Mutating a minibinder against a Thermoanaerobacter octanoyltransferase

The target was an octanoyltransferase from Thermoanaerobacter sp., a kind of enzyme that transfers an octanoyl group to proteins during lipoic acid biosynthesis. The site combined an exposed strand, the start of a helix and several surrounding loops, and the binder was an 83-residue miniprotein. All structures and binding effects described here were computed, and none was tested by experiment.

Target sequence: MRKGEVLKLGIVPYMEGKEIQLKAFERVKKGETDGILILLQHPPVYTIGVSGGFDENILVPLAELKKKAELYKVERGGKITFHGPGQIVAYPIFNLAKWQKDVHLFVYKLEETIIKLLEEYGIKAGRKPKYTGVWVGDEKICAIGIAVRRWITWHGIAFNVNTDLSYFGLINACGITEFGVTSMQKLGINEDIEKVKEKMVDKFSEVFGIHFSEITLDRLAVIDNAKA

Starting binder sequence: MKVKSDDGYTLQLEKEEEDEDGILTIIFAYLDEDGDVLDYIYVRFDVNDVDLDDLDLDDAEEIKVGGFPDFMSLANEMLKELR

This is the structural model for those sequences.
Amino acid sequence: MRKGEVLKLGIVPYMEGKEIQLKAFERVKKGETDGILILLQHPPVYTIGVSGGFDENILVPLAELKKKAELYKVERGGKITFHGPGQIVAYPIFNLAKWQKDVHLFVYKLEETIIKLLEEYGIKAGRKPKYTGVWVGDEKICAIGIAVRRWITWHGIAFNVNTDLSYFGLINACGITEFGVTSMQKLGINEDIEKVKEKMVDKFSEVFGIHFSEITLDRLAVIDNAKA
Amino acid sequence: MKVKSDDGYTLQLEKEEEDEDGILTIIFAYLDEDGDVLDYIYVRFDVNDVDLDDLDLDDAEEIKVGGFPDFMSLANEMLKELR
Repeated sequence: MRKGEVLKLGIVPYMEGKEIQLKAFERVKKGETDGILILLQHPPVYTIGVSGGFDENILVPLAELKKKAELYKVERGGKITFHGPGQIVAYPIFNLAKWQKDVHLFVYKLEETIIKLLEEYGIKAGRKPKYTGVWVGDEKICAIGIAVRRWITWHGIAFNVNTDLSYFGLINACGITEFGVTSMQKLGINEDIEKVKEKMVDKFSEVFGIHFSEITLDRLAVIDNAKA
Repeated sequence: MKVKSDDGYTLQLEKEEEDEDGILTIIFAYLDEDGDVLDYIYVRFDVNDVDLDDLDLDDAEEIKVGGFPDFMSLANEMLKELR
């Protein structure tokens, strides 16, 4: 079994979360570990990936959107999405050069992880052939958008546990009006988000074949410049 | 330029541009059978680190995707066609 590290955090401002990802990226790049799985939540924020634009994905005046949440253009693939409390964001910072240089397989495994997680709760989830993410019927429960630099992944997935889904009403995240979003809560499952995080780590471990040792944030600060 | 999969998806070249620092950016549109764009795939190569006559995603400096599963082989096919 491969060895990796897991970092569980609470609600972390988006830009701080980006800095944490970059520190994890450097630790993986230096070969101190082959992978770090970061699990956290963000305060309300809209992010626009490289495929998105302001004109086609935001359904309200920009000033109105910014009253409800922060807004950033970001480095991941995909279009606009929302992060907020009640949504688990998982950032797998994995060195695919050590395992298999295959972006398609990596994304497939991200989907499989969430499908197996939902199976534990009796929720039958799957893939839609033309659309990214994990779906329950015609509603997306988990969004996926990644970037890969020198075969180390960053960004990742956003999984709705008890997310305030009304924030999605202000954007067109999937580009088609006949599809919606859902959450474990909307499907009638009211579970402690910290327990869902624990099961998510177990499913990442199972699907990717990785044993995760838990680390804390200071492990990353020591590597960066804590003693400068 | 287009390459079509057996499943009815199409990969279409949208842009190819090399900047003054030698970073070649190639953008593909991933289309469904109706011609609607499902995602864009951004690929960057450092031209000093690759064989421009035999580009392969394994040698890419950076890849950005929204997560569509079938693009890798189509993109490699199109990269070979571009050269």

In the starting model, the binder's fifth strand (E61 to V65) paired through backbone hydrogen bonds with the target stretch from I146 to R150. The following loop and helix lay against the target's V103, H104 and K130 to T132, while the binder's fourth strand met the target's V50 and S51. Each variant was made from the baseline, meaning the best design up to that point, and compared with it.

1. Relative to the baseline, F68Y left the predicted association with the target about the same. The binder's F68, in the loop after the fifth strand, had rested against the target's K130, Y131 and T132. Tyrosine, which adds a hydroxyl to the ring, only grazed K130 and T132. Elsewhere, the backbone of the binder's G66 gained a hydrogen bond to T132, and its D70 met the target's H104, perhaps offsetting the looser ring. The baseline kept phenylalanine.

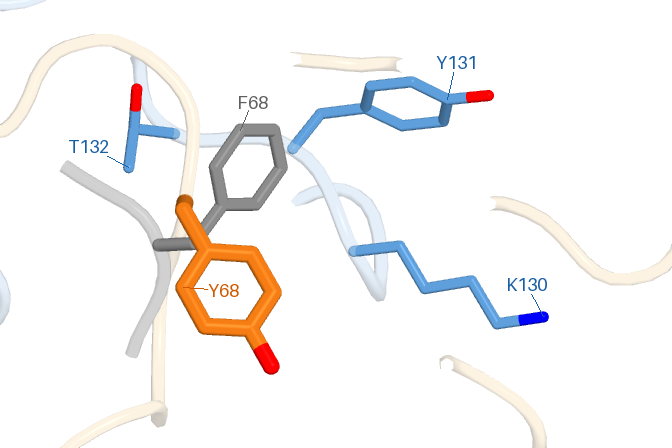
F68Y beside the target's K130, Y131 and T132, with the old side chain in gray, the new one in orange and target residues in blue. In every panel, a dashed line is a polar contact in that particular model; the text goes by what most predictions agree on, which may be fewer bonds.

2. Computationally, the binder carrying F68L bound comparably to the baseline. The smaller, nonaromatic leucine retained contact with the target's T132 but gave up K130 and Y131. Together with the tyrosine result, this suggested that the full spread of phenylalanine's contacts was not essential. The mutation was not adopted.

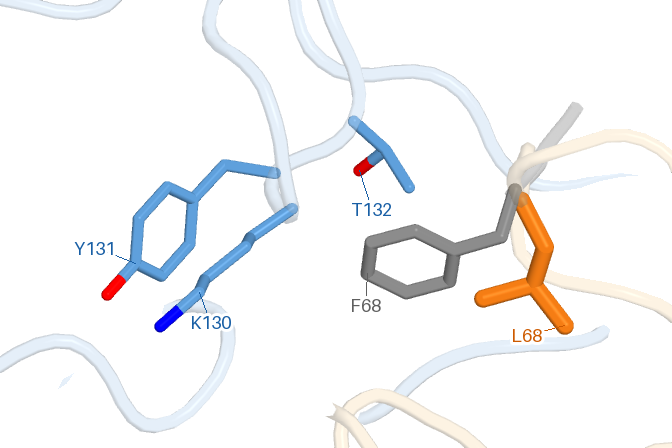
F68L with the target's K130, Y131 and T132.

3. K64M improved predicted binding over the baseline. The binder's K64, on the fifth strand, had lain against the target's V50, E75 and A147. Methionine preserved those contacts and added R76. Despite the nearby acid, lysine had made no salt bridge here, so a flexible, uncharged chain plausibly filled the space without the cost of partly burying a charge. The binder's D70 and M72 also gained contacts with the target's H104 and W151, respectively, although its E62 came close to the like-charged E75. This variant became the baseline.

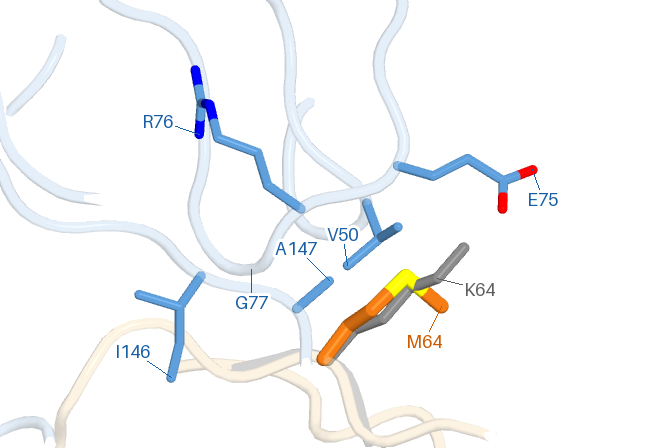
K64M among the target's V50, E75, R76, G77, I146 and A147.

4. The computed verdict on E33A was essentially unchanged binding. The binder's loop residue E33 had formed a salt bridge with the target's K130, whereas alanine made no lasting contact. The binder's P69 also replaced D70 against the target's H104. Exposed salt bridges often contribute little because water solvates the separated charges well, which may explain why this one was dispensable. E33 stayed in the baseline.

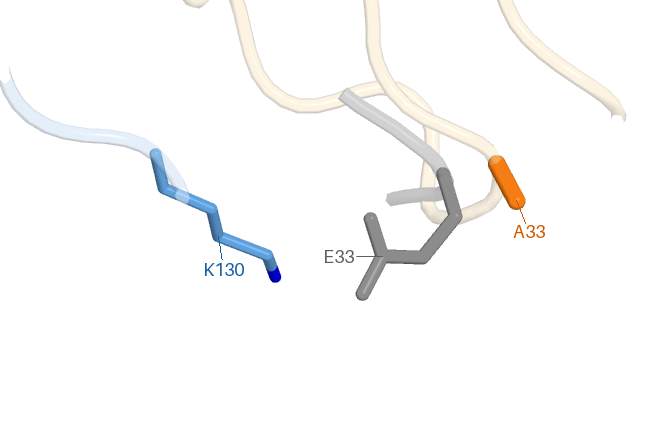
E33A and the target's K130.

5. On this prediction, D32W made binding little different. The binder's D32, in the same loop, had both touched the target's K130 and formed a salt bridge with it. Tryptophan still lay against the lysine but could not supply the charge pair. Either the ring made up for the loss or the salt bridge had mattered little, and the baseline retained D32.

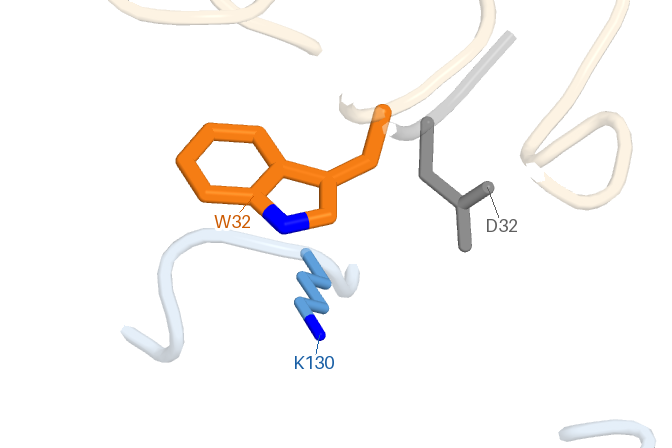
D32W and the target's K130.

6. Relative to the baseline, G66D strengthened the modeled association. The binder's G66, just past the fifth strand, had only brushed the target's G77, G78, T132 and I144. Aspartate reached the backbone of G78 and made a hydrogen bond there. Glycine-rich loops leave backbone groups accessible, so a short carboxylate probably suited this spot. The gain came despite lost hydrogen bonds from the binder's D39 to the target's S51 and between the backbones of the binder's V65 and the target's I146. D66 joined M64 in the baseline.

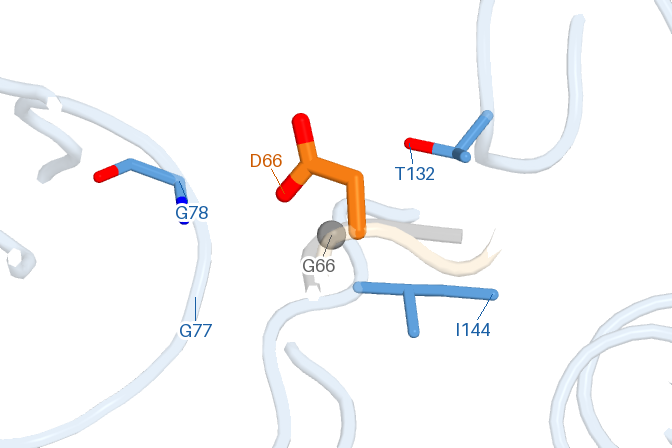
G66D near the target's G77, G78, T132 and I144.

7. Computationally, the binder carrying M64N bound far less favorably than the baseline. Methionine had spanned the target's V50, E75, R76 and A147. The shorter, polar asparagine packed only against V50, though it hydrogen-bonded to the backbone of E75. The binder's D66 still touched the target's G77 and G78 but lost its hydrogen bond, and the salt bridge from the binder's R44 to E75 disappeared. Relief of the like-charge approach between the binder's E62 and E75 did not rescue the variant. Position 64 appeared to need both length and nonpolar character, and methionine remained.

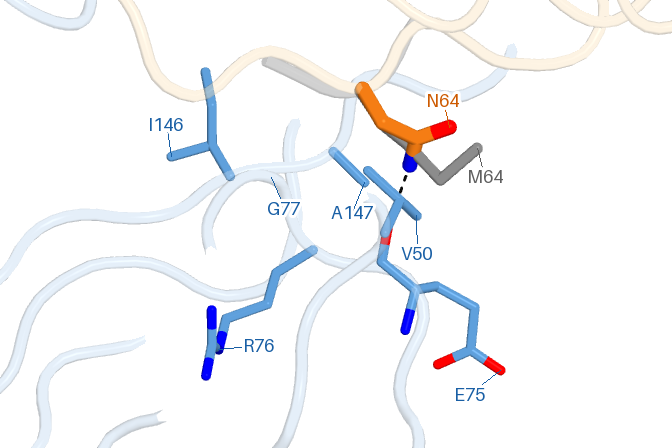
M64N among the target's V50, E75, R76, G77, I146 and A147.

8. F71Y reduced predicted binding relative to the baseline. F71, in the binder's helix, had packed against the target's V103, and tyrosine held no stable contact with the target. A hydroxyl is costly in a nonpolar setting unless it finds a partner, so it may have shifted the ring away from the valine. The same substitution had been tolerated at position 68, a reminder that its effect depends on the surroundings. F71 was kept.

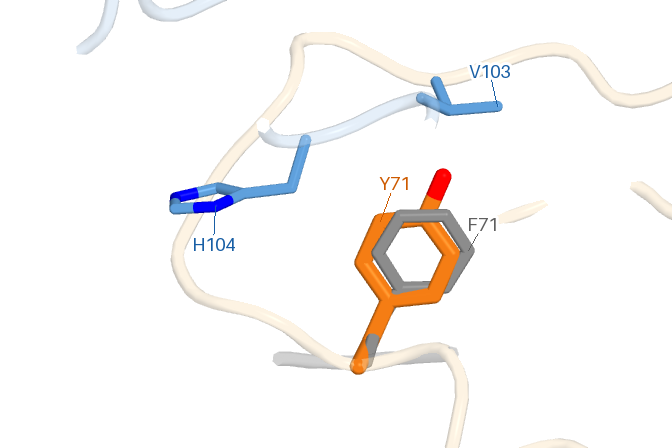
F71Y beside the target's V103 and H104.

9. The computed verdict on M72Q was improved binding. In the baseline, the binder's helix residue M72 leaned on the target's W151. Glutamine instead hydrogen-bonded to the backbones of the target's K101 and V103 and packed against D102 and V103. Its amide can both donate and accept hydrogen bonds, which likely suited the exposed backbone where the target's loop enters its helix. Q72 was carried forward.

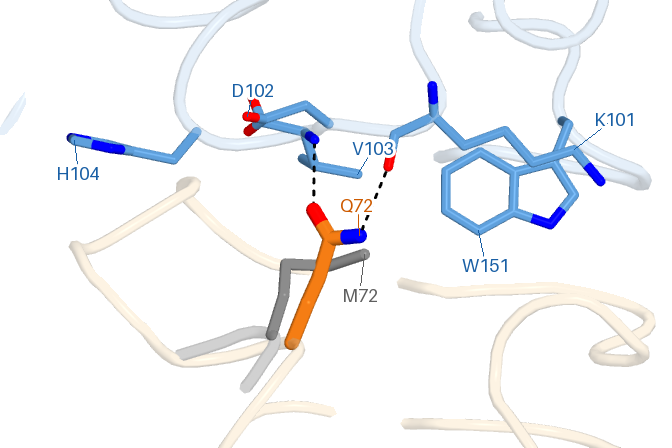
M72Q with the target's K101, D102, V103, H104 and W151.

10. On this prediction, Q72S made binding weaker. Serine is polar too, but it was apparently too short to reach the target's K101 to V103, and it kept none of glutamine's contacts. The binder's V65 regained backbone pairing and packing with the target's I146, and D70 replaced P69 against H104, while the backbone of its L57 lost a hydrogen bond to the target's W151. The baseline kept glutamine.

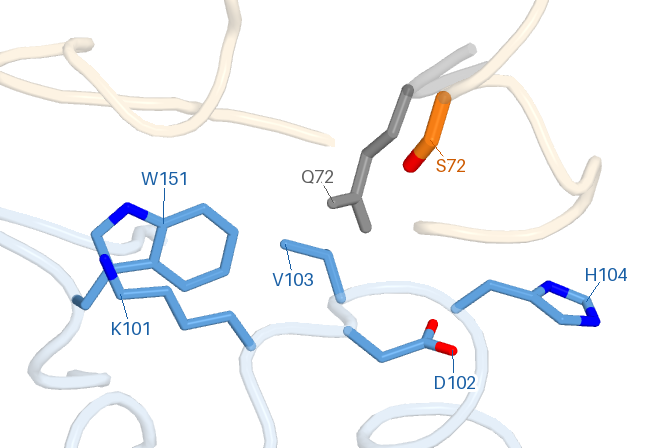
Q72S with the target's K101, D102, V103, H104 and W151.

11. Relative to the baseline, Q72E greatly weakened the predicted association. Glutamate has nearly the shape of glutamine and still hydrogen-bonded to the backbone of the target's V103. However, it lost the bond to K101 and put a negative charge beside the target's D102. Repulsion and the absence of an amide donor were both plausible causes. The binder's L57 and I63 also lost their contacts with the target's W151, and the mutation was discarded.

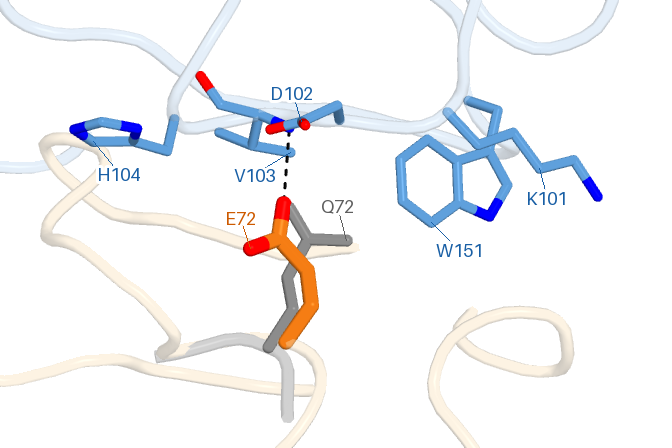
Q72E with the target's K101, D102, V103, H104 and W151.

12. Computationally, the binder carrying Q72A bound much less favorably than the baseline. Alanine's methyl group replaced none of glutamine's contacts. The binder also lost the hydrogen bond from L57 to the target's W151 and the salt bridge from E62 to the target's R149. At the target's H104, the binder's D70 and the backbone of F68 took over from P69. Taken together, the variants at 72 pointed to a need for reach, hydrogen bonding and no negative charge, so Q72 stayed.

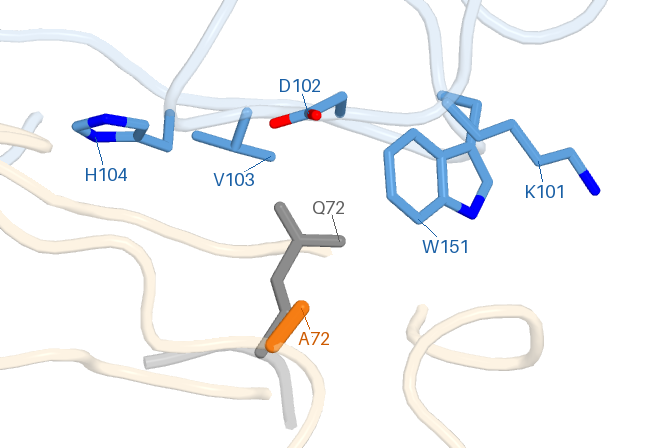
Q72A with the target's K101, D102, V103, H104 and W151.

13. D32K did essentially nothing to predicted binding relative to the baseline. The new lysine still touched the target's K130, but like charges replaced the salt bridge, and the binder's E33 lost its own bridge to K130. The binder's F68 left the target's T132, contacts around H104 rearranged, and the binder's D70 approached the like-charged D102. Tolerance of even a charge reversal suggested that this edge of the interface contributed little. D32 was retained.

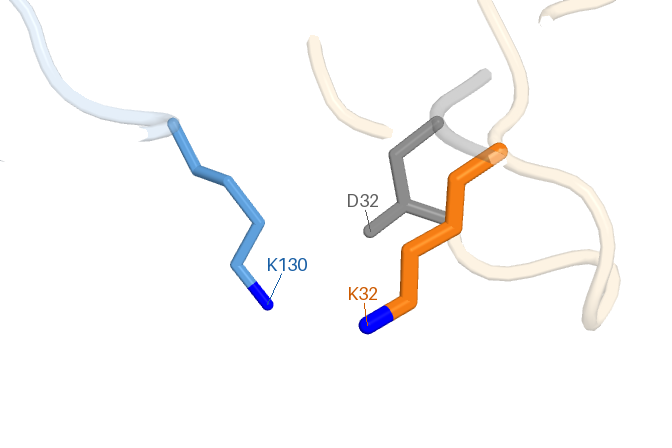
D32K and the target's K130.

14. The computed verdict on D49E was improved binding. Neither aspartate nor the longer glutamate at this binder loop position made a persistent target contact in this comparison. Elsewhere, the binder's F68 gained contact with the target's Y131, and its Q72 stopped packing against the target's D102. These shifts did not clearly explain the gain. E49 entered the baseline.

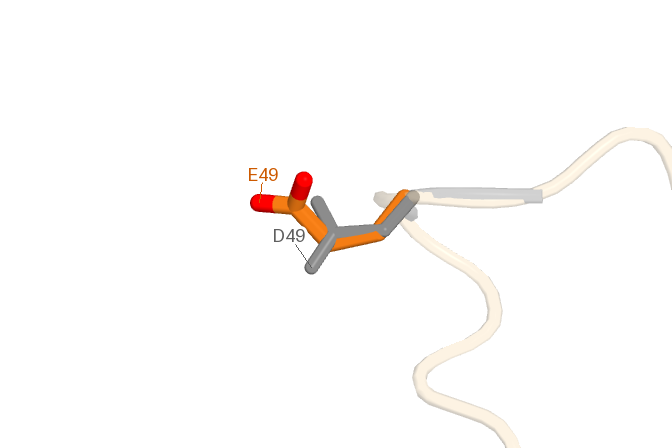
D49E, with no target residue close enough to be drawn.

15. On this prediction, L31K made binding stronger. Position 31 lay on the binder's third strand, where neither leucine nor lysine stayed in contact with the target. The mutation swapped a nonpolar side chain for a positive one, but the contacts offered no explanation for the result. K31 was carried forward.

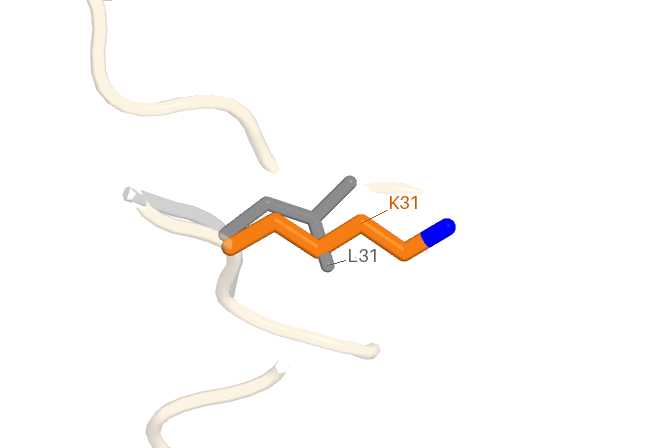
L31K, with no target residue close enough to be drawn.

16. Relative to the baseline, V65Y sharply weakened the modeled association. The binder's V65, on the fifth strand, had only lightly touched the target's G77, V103 and I146. Tyrosine packed against V103, H104, V107 and I146 and restored backbone pairing with I146. The binder's Y9 also gained contact with the target's K130, and its D39 and Y40 hydrogen-bonded to the target's S51. Yet the binder's D66 lost its hydrogen bond to G78, and F71 came off V103. The bulky ring probably displaced interactions worth more than those it added, so valine remained.

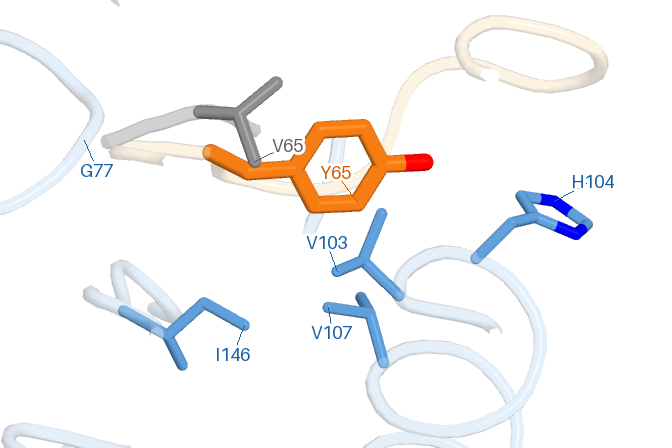
V65Y among the target's G77, V103, H104, V107 and I146.

The best design overall came from variant 15 and combined L31K, D49E, M64 in place of lysine, G66D and M72Q. Its predicted binding was far better than that of the starting design, and its interface was modeled with confidence. In this model, the binder's E49 formed a salt bridge with the target's R150, a possible but unconfirmed reason for its earlier benefit.

Final binder sequence: MKVKSDDGYTLQLEKEEEDEDGILTIIFAYKDEDGDVLDYIYVRFDVNEVDLDDLDLDDAEEIMVDGFPDFQSLANEMLKELR

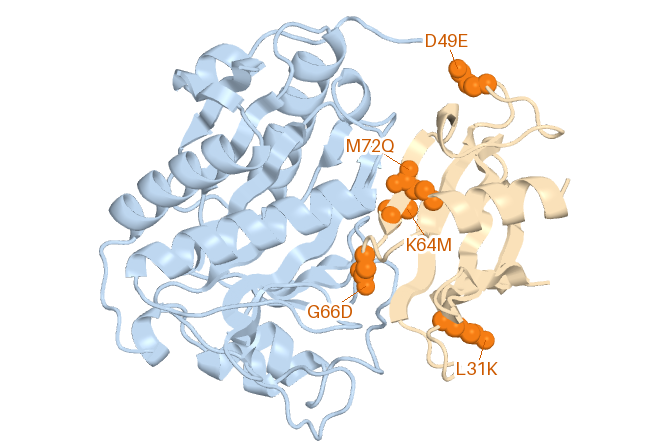
The final complex, with the target in pale blue, the binder in pale orange and the side chains that differ from the start as orange spheres.

For this target, the predictions favored an interface carried by the binder's fifth strand and the loop and helix after it. The binder's E61 and I63 paired with the backbones of the target's R150 and V148, with E61 and E62 forming salt bridges to R150 and R149, although these positions were never varied. Position 64 favored a long, nonpolar methionine against the target's V50, E75 and R76. Position 66 favored an aspartate reaching the backbone of G78, position 71 a phenylalanine on V103, and position 72 a neutral glutamine amide bonded to the backbones of K101 and V103. Glutamate at 49 and lysine at 31 also helped, for less clear reasons, while binder positions 32, 33 and 68 near the target's K130 tolerated the changes tried. The predictions argued against a short polar residue at 64, a bulky ring at 65, an added hydroxyl at 71, and a short or acidic side chain at 72.